User: One tyrosine stands out on this target's helical binding site, sitting among leucines and charged side chains. The target is the bAvd-like domain-containing protein from Patescibacteria group, and the binder is an 88-residue minibinder. Here are the two starting sequences.
Target: MEKEKPNKDSFQETPIIYHLSMLYENARQAIRSFPKHERYSLGEKIERLILESIELAVSANIATKYERENYLIRLGAKIDVLKIIFRLALGAKFIEFSKYLGTEKQLLELGKMTGGWLRFCRAHS
Starting binder: DIEELIKQVRELLREVREEIEKNPNVSEKFKKTYKLAKELFKDIKKLIKENPGDEHILEDAEDLLKILIKGLKELLEDVKEERRKQKQ

Folding the sequences together gives this model.
């Protein structure tokens, strides 16, 4: 039962990294429904973008205040690219609407968290 | 414009729900898809309410609402088709 005080060193980066990890797993499941050739092209791009996003989130976590903004801007950009790619996949019928809905909800939450962290960094730098 | 999109999504969700209720034997995948769409719609509305001056967030919300409209129209047709098949 979690009734402890909030862990002060995990709030900003732990939720983002956790959500990126969940996105990675769900994206791999969605990619299984892609046509075979798309799995090895668009699917691989999706996986790489998510792993690169995890790297940026980790870098933002350990960065100085002055470096963190750049990592968060780049993370936000990769999340935006992922949104576009999944919309293209839906339009091309590579992914079912129900799976798209779940993935988009994850990306929306990630964008919100990244944007919030970026605004916090700008307000306190 | 975004308020009109919200109105359209709300109406489509009601239509899908009503079609599902007319056919209690409809596939569980339609019910699950409806629930996911309703949940995403709720999140989009909350995002809009919490970020009234953020142009990037509002543009993204608008795009998502358009995607919901298209997807819900397709879902509605699929549920109607399922009902038609079950009557025959």
């Amino acid at each position: 039962m979690e009734k402890e005080k909030p862990n002060k060193d995990s709030f900003q980066e732990t939720p983002i990294i956790y959500h990126l990890s969940m996105l990675y797993e769900n994206a791999r499941q969605a990619i299984r429904s892609f046509p075979k050739h798309e799995r090895y092209s668009l699917g691989e791009k999706i996986e790489r973008l998510i792993l690169e996003s995890i790297e940026l989130a980790v870098s933002a976590n350990i960065a100085t205040k002055y470096e963190r903004e750049n990592y968060l801007i780049r993370l936000g950009a990769k999340i935006d690219v992922l949104k576009i790619i999944f919309r293209l996949a839906l339009g091309a019928k590579f992914i079912e609407f129900s799976k798209y809905l779940g993935t988009e909800k994850q990306l929306l939450e990630l964008g919100k968290m990244t944007g919030g962290w970026l605004r916090f960094c700008r307000a306190h730098s | 414009d975004i308020e009109e999109l919200i109105k359209q999504v709300r109406e489509l969700l009601r239509e899908v729900r009503e079609e599902i209720e007319k056919n209690p034997n409809v596939s569980e995948k339609f019910k699950k898809t409806y629930k996911l769409a309703k949940e995403l719609f709720k999140d989009i509305k909350k995002l809009i309410k919490e970020n009234p001056g953020d142009e990037h967030i509002l543009e993204d919300a608008e795009d998502l609402l358009k995607i919901l409209i298209k997807g819900l129209k397709e879902l509605l047709e699929d549920v109607k088709e399922e009902r038609r098949k079950q009557k025959q």
What meets that tyrosine, and what surrounds it?

Expert: It is the target's Y100, and the binder's I67 packs against it. Binder helices 2 and 3 supply nearly all the contacts. Around Y100, the target offers greasy F97, L101 and L108, basic K83, R87, K105 and K112, and acidic D80, E104 and E109. The structures are models, and every gain, loss or tie we discuss is a calculated estimate, not a measurement. Whether any of these designs really binds is unknown.

User: Round 1 swaps D43→H and E50→A, both on helix 2. What do the old residues do, and how does the pair fare?

Expert: In the baseline, D43 forms a salt bridge with the target's K105, and E50 forms one with K112. The double swap underperforms the baseline in silico, so the baseline stays. H43 packs on K105 and E109 and hydrogen-bonds to E109, while A50 touches nothing steadily. The likely cost is the loss of two acids that pair with target lysines.

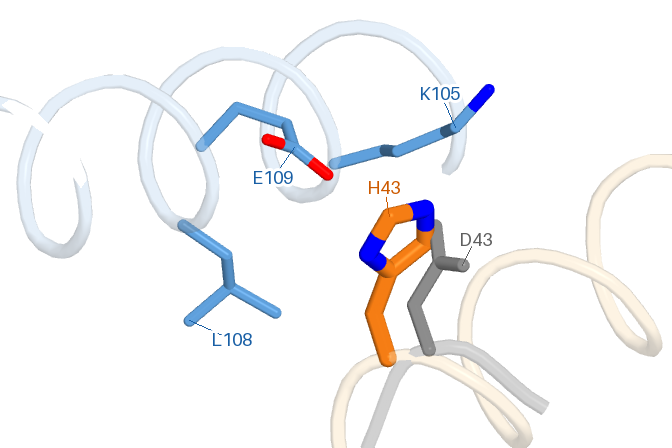
Close-up of D43→H, with the old side chain gray, the new one orange, and target residues K105, L108 and E109 blue. Dashes in these pictures mark polar contacts in a single prediction; the discussion ignores those that don't recur across predictions.

User: Round 2 tries D43→V, with K46→R on the same helix and L72→E on helix 3. What is at stake?

Expert: D43 again holds K105. K46 sits near K112, a like charge, and L72 only grazes F97. Together the swaps are predicted to destabilize the complex by a wide margin, and the baseline is kept. V43 packs on K105 and L108, R46 still faces K112's matching charge, and E72 is as marginal as L72 was. Valine cannot replace the aspartate's charge, which probably hurts beside a lysine.

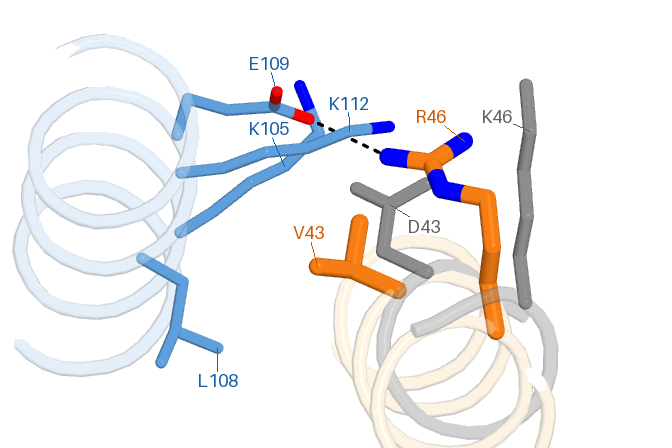
Close-up of D43→V and K46→R near target residues K105, L108, E109 and K112.

User: Round 3 puts charge at two greasy positions: L36→E on helix 2 and L64→K on helix 3. What do those leucines touch?

Expert: L36 packs on the target's S98 and L101, and L64 on E104 and L108. The pair scores below the baseline, which is retained. E36 keeps L101 but loses S98. K64 gains a salt bridge with E104, yet its packing on L108 is gone. The lost S98 contact may be part of the price, though the two swaps can't be separated.

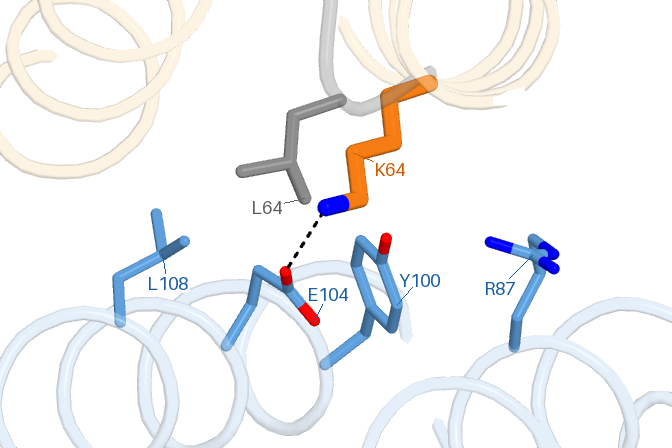
Close-up of L64→K near target residues R87, Y100, E104 and L108.

User: Round 4 goes to the binder's first residue, D1→G, and to helix 1, E15→Q. Do these residues reach the target?

Expert: Neither has a steady target contact. Even so, the pair outperforms the baseline in silico, so G1 and Q15 are carried forward. The new residues don't touch the target either, so the contacts leave this predicted gain unexplained.

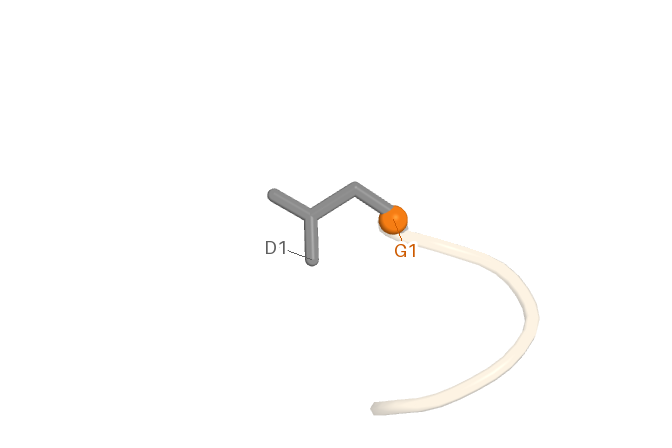
Close-up of D1→G, with no target residue close enough to be drawn.

User: Round 5 stays on helix 3 with H56→E, D63→E and L68→I. What do the old side chains do?

Expert: Very little in the current baseline: H56 brushes D80, D63 brushes R87, and L68 brushes F97 and L101. The trio is computed to be strongly unfavorable and is dropped. E63 actually gains packing and a salt bridge with R87, and I68 stays marginal, but E56 loses its touch on D80. One acid facing another there may contribute; the contacts explain no more than that.

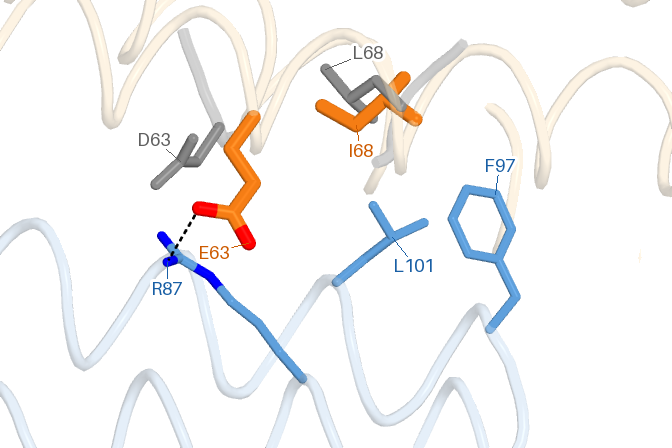
Close-up of D63→E and L68→I near target residues R87, F97 and L101.

User: Round 6 repeats L36→E but pairs it with L64→Y. What does position 64 hold now?

Expert: L64 packs on R87, E104 and L108, while L36 still covers S98 and L101. This combination scores far below the baseline, so both leucines stay. Y64 packs on E104 and L108 and hydrogen-bonds to E104, but it drops R87. E36 again keeps only L101, and neighbors A37 and L40 lose contacts with L101 and E104. Tyrosine's extra bulk may disturb the fit.

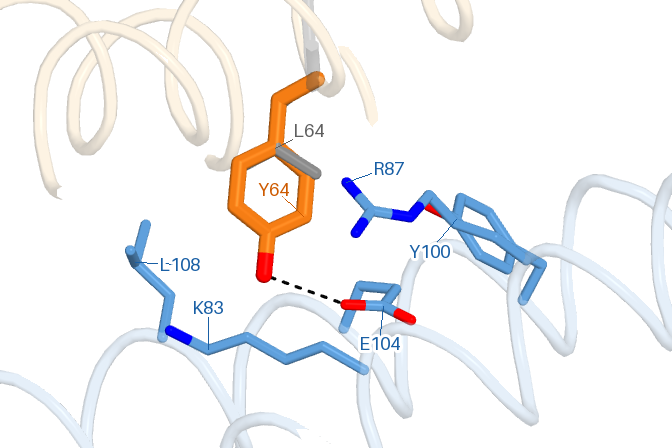
Close-up of L64→Y near target residues K83, R87, Y100, E104 and L108.

User: Round 7 makes three conservative swaps on helix 2: E39→D, L40→M and L47→I. Which of them matter at the interface?

Expert: L40 packs on E104 and K105, and L47 on L108; E39 just grazes K105. The predicted loss is large, and the baseline holds. The model no longer places the binder reliably, so there are no new contacts to interpret, and nothing shows which swap is responsible.

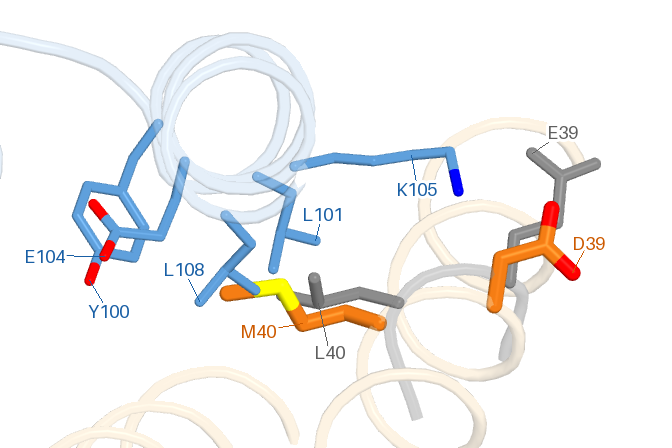
Close-up of E39→D and L40→M near target residues Y100, L101, E104, K105 and L108.

User: Round 8 exchanges L36→M and, on helix 3, D60→S. What does D60 contribute?

Expert: D60 forms salt bridges with K83 and R87, although it also sits near E104, a like charge. L36 packs on S98 and L101. The pair is predicted to destabilize the complex severely, so neither swap is kept. M36 holds both of its old contacts, while S60 merely brushes R87. Losing an acid that faces two basic residues is a plausible cause.

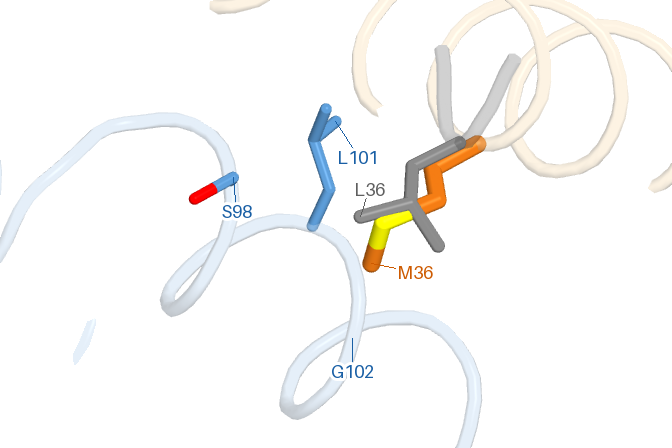
Close-up of L36→M near target residues S98, L101 and G102.

User: Round 9 tries L36→K, plus K46→Q and H56→F. What are the old contacts?

Expert: L36 packs on S98 and L101, K46 has no steady contact, and H56 only brushes D80. The trio scores above the baseline, and all three swaps carry forward. K36 hydrogen-bonds to S98, including its backbone, and still packs on L101. F56 packs on D80, and Q46 remains free of the target. Lysine probably suits position 36 because it is polar enough for the serine and long enough to lie along the leucine.

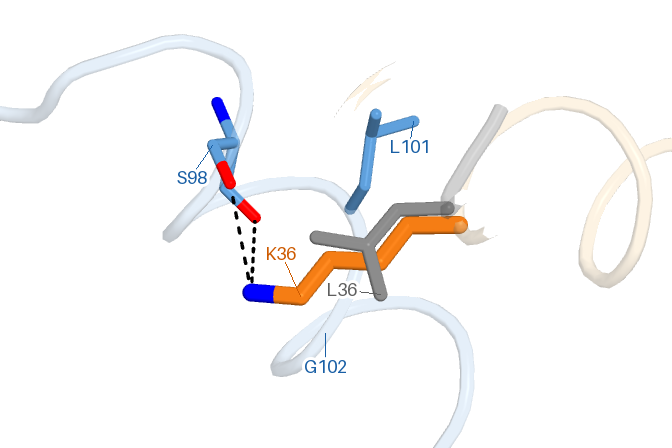
Close-up of L36→K near target residues S98, L101 and G102.

User: Round 10 combines A37→M on helix 2 with L64→T and L68→W on helix 3. What do those three cover?

Expert: A37 packs on L101, L64 on R87, E104 and L108, and L68 grazes F97 and L101. The trio underperforms the new baseline by a wide margin and is discarded. M37 adds F97 to its packing, T64 keeps only a hydrogen bond to R87, and W68 packs on E104. D63 also loses its salt bridge with R87. Tryptophan's bulk may crowd the interface, but the contacts can't single it out.

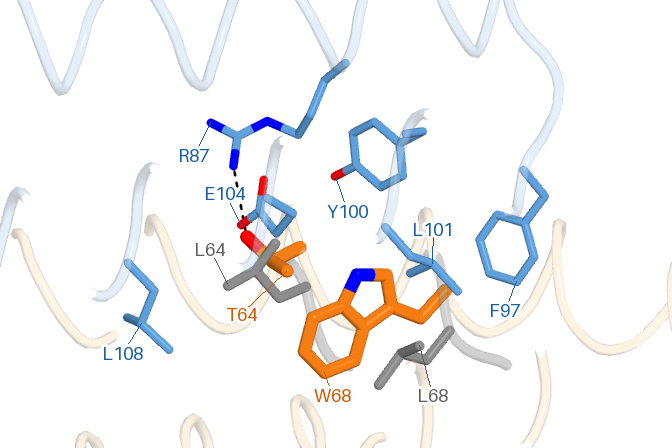
Close-up of L64→T and L68→W near target residues R87, F97, Y100, L101, E104 and L108.

User: Round 11 changes three helix 2 positions: K36→A, A37→F and L47→F. What would be given up?

Expert: K36's hydrogen bonds to S98 and its packing on L101, A37's packing on L101, and L47's light touch on L108. The result is computed to be highly unfavorable, and the baseline remains. The binder shifts to a different pose, where A36 touches nothing steadily, F37 packs on L88, and F47 packs on A77, D80 and V81. Two large rings in place of smaller side chains may favor that shift.

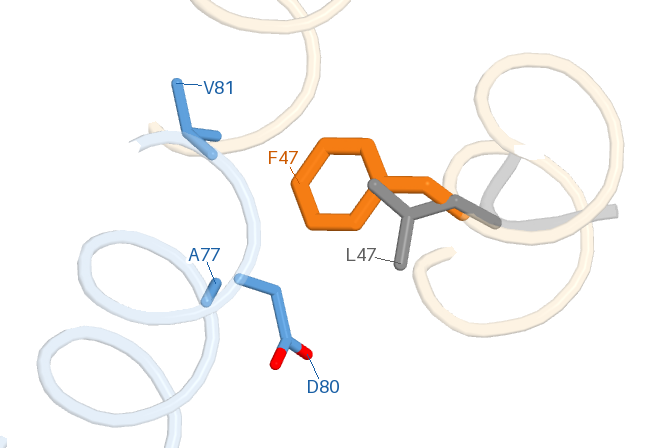
Close-up of L47→F, the old binder laid onto the new pose, near target residues A77, D80 and V81.

User: Round 12 swaps L47→I and I67→E, so it reaches the tyrosine directly. What does I67 do there?

Expert: I67 packs on R87 and Y100; L47 still barely meets L108. The predicted loss is large, so I67 stays. E67 packs on R87 and L90 but no longer on Y100, while I47 packs on L108 more firmly than leucine did. A charged side chain is probably a poor match for the greasy spot beside the tyrosine.

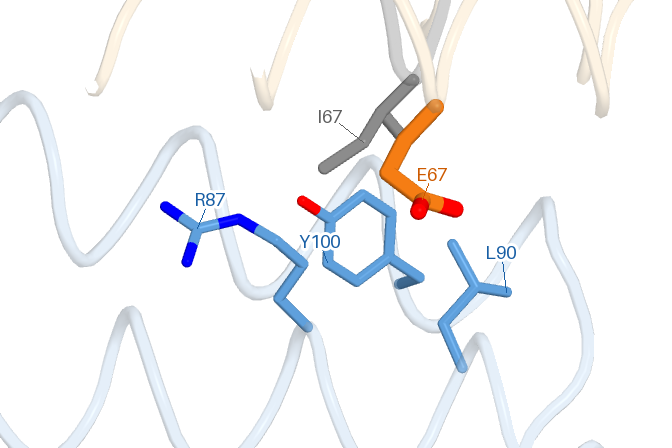
Close-up of I67→E near target residues R87, L90 and Y100.

User: Round 13 takes T33→R and L47→F on helix 2, with E74→S on helix 3. What does T33 hold?

Expert: T33 packs on F97 and S98 and hydrogen-bonds to S98. L47 and E74 only brush L108 and K93. The trio falls far below the baseline in silico and goes no further. The pose changes again: R33 and S74 have no steady contacts, and F47 packs on A77, D80 and V81. Arginine may simply be too large and charged for threonine's place.

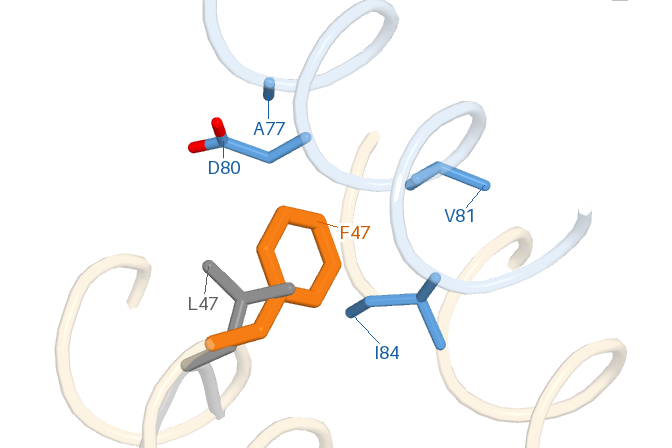
Close-up of L47→F, the old binder laid onto the new pose, near target residues A77, D80, V81 and I84.

User: Round 14 brings L47→R, F56→K and L64→V. What is the starting point?

Expert: L47 barely touches L108, F56 packs on D80, and L64 packs on R87, E104 and L108. The set is predicted to stabilize the complex relative to the baseline, and R47, K56 and V64 are carried forward. R47 packs on L108 and K112, K56 forms a salt bridge with D80, and V64 keeps only E104. D43 and I44 now pack on L108 too. The opposite charges of K56 and D80 offer a likely reason, though the swaps weren't tested apart.

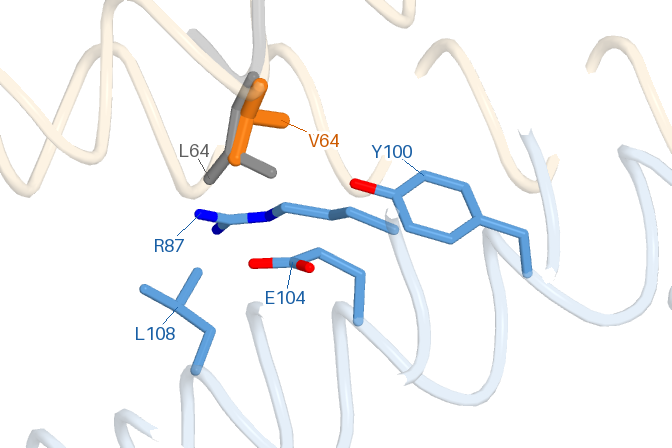
Close-up of L64→V near target residues R87, Y100, E104 and L108.

User: Round 15 returns to two familiar positions with A37→M and D43→Q, and adds K56→R. What do they hold now?

Expert: A37 packs on L101. D43 bridges K105 and packs on L108, despite E109's like charge nearby. K56 pairs with D80. The trio is computed to be far worse than the baseline, which stands. R56 keeps the D80 salt bridge and M37 adds F97, but Q43 only packs on K105, and T33 loses F97 and S98. Neutral glutamine can't offer the charge that K105 meets in D43.

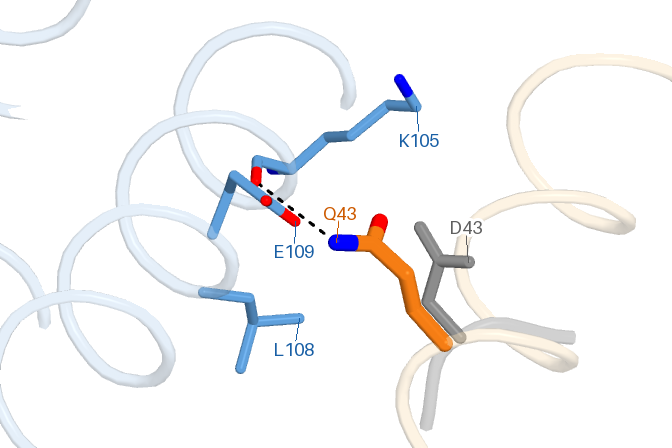
Close-up of D43→Q near target residues K105, L108 and E109.

User: Round 16 keeps the acid but lengthens it, D43→E, alongside E39→D and G71→L. Is much else in contact?

Expert: No. E39 grazes K105 and G71 grazes F97, so D43's bridge to K105 is the main contact involved. The set scores far below the baseline and is rejected. The binder has no reliable predicted placement, so the model can't say whether glutamate's extra length is to blame.

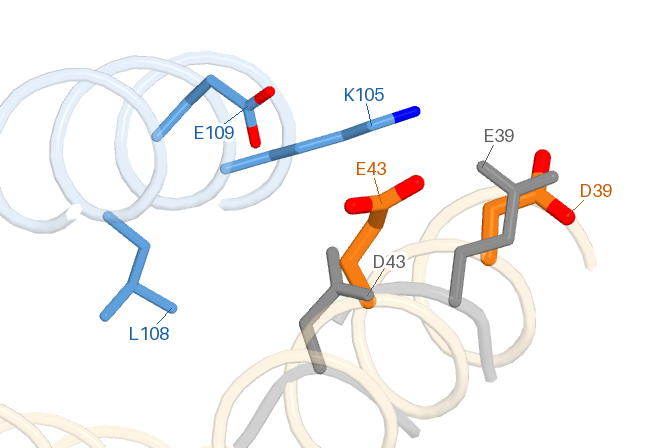
Close-up of E39→D and D43→E near target residues K105, L108 and E109.

User: Round 17 tests T33→R again, now with R47→T. What would those replace?

Expert: T33's packing on F97 and S98, and R47's packing on L108 and K112. The pair is predicted to destabilize the complex strongly, so both old residues stay. Once more the binder's placement is too uncertain to read contacts. Threonine is much shorter than arginine, so lost reach at 47 may matter.

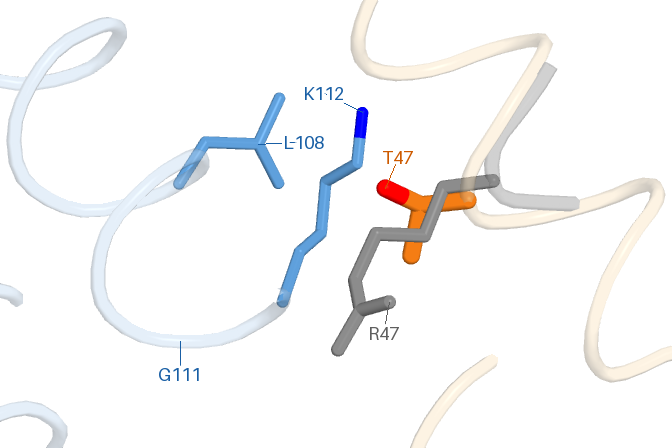
Close-up of R47→T, laid onto the earlier design's pose, near target residues L108, G111 and K112.

User: Round 18 swaps F41→A and K45→A on helix 2 and D63→I on helix 3. Which of these face the target?

Expert: Only D63, through a salt bridge with R87; F41 and K45 have no steady contact. The trio comes out level with the baseline, which is left unchanged. I63 packs on R87 instead of pairing with it, and D43 loses its packing on L108. Greasy contact with the arginine may make up for the missing charge.

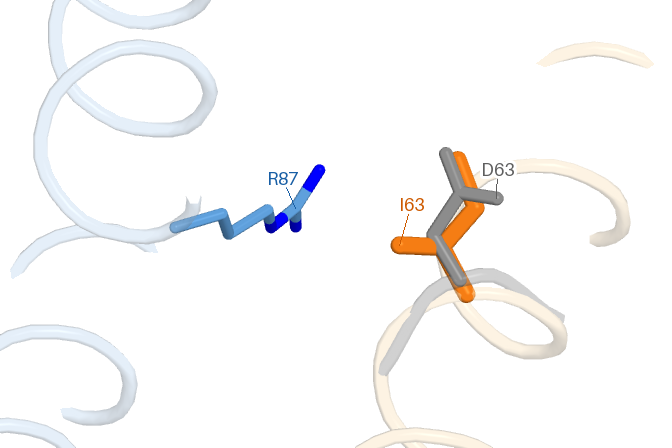
Close-up of D63→I near target residue R87.

User: Which design leads overall, and what does it contain?

Expert: The baseline set in round 14 is the overall best, and it is predicted to be far better than the start. It carries G1, Q15, K36, Q46, R47, K56 and V64, and its modelled interface is confident.
Final binder: GIEELIKQVRELLRQVREEIEKNPNVSEKFKKTYKKAKELFKDIKQRIKENPGDEKILEDAEDVLKILIKGLKELLEDVKEERRKQKQ

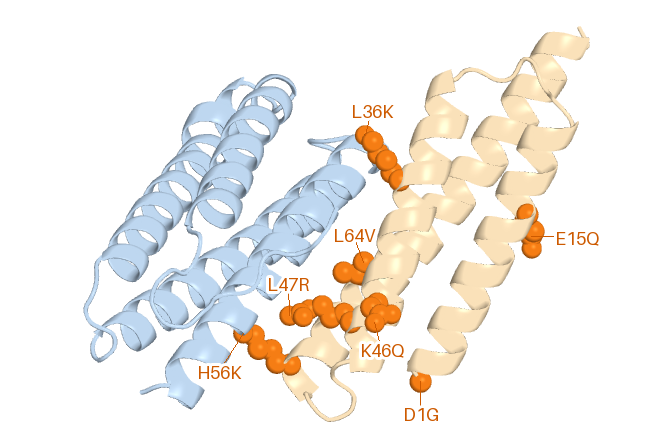
The whole final complex, target pale blue and binder pale orange, with the side chains that differ from the start as orange spheres.

User: So what does this target want from a binder?

Expert: The predictions favor a greasy core ringed by matched charges. Every round combined swaps, so these lessons are tentative. At the core, I67 meets Y100 and L40 covers E104 and K105; the swaps tried there, glutamate at 67 and methionine at 40, both sit in losing sets. Position 64 seems to suit a modest greasy residue: valine is in a winning set, while lysine, tyrosine and threonine are in losing ones.

For charge, keep D43 against K105, since histidine, valine, glutamine and glutamate all appear in losing sets. Keep D60 against K83 and R87 too. Lysine at 56 can pair with D80, whereas glutamate there puts acid against acid. Position 63 looks more forgiving, as isoleucine arrives in a set that merely ties.

Near S98 and L101, the predictions favor a long, polar lysine at 36, with small residues at 33 and 37. Arginine at 33, and methionine or phenylalanine at 37, appear only in losing sets. At 47, arginine reaches L108 and K112, while both sets with phenylalanine there change the pose. Avoid bulk at tight positions, and don't give up an acid that faces a target lysine or arginine without replacing what it does. Finally, the gain from G1 and Q15 is a reminder that contacts don't explain everything.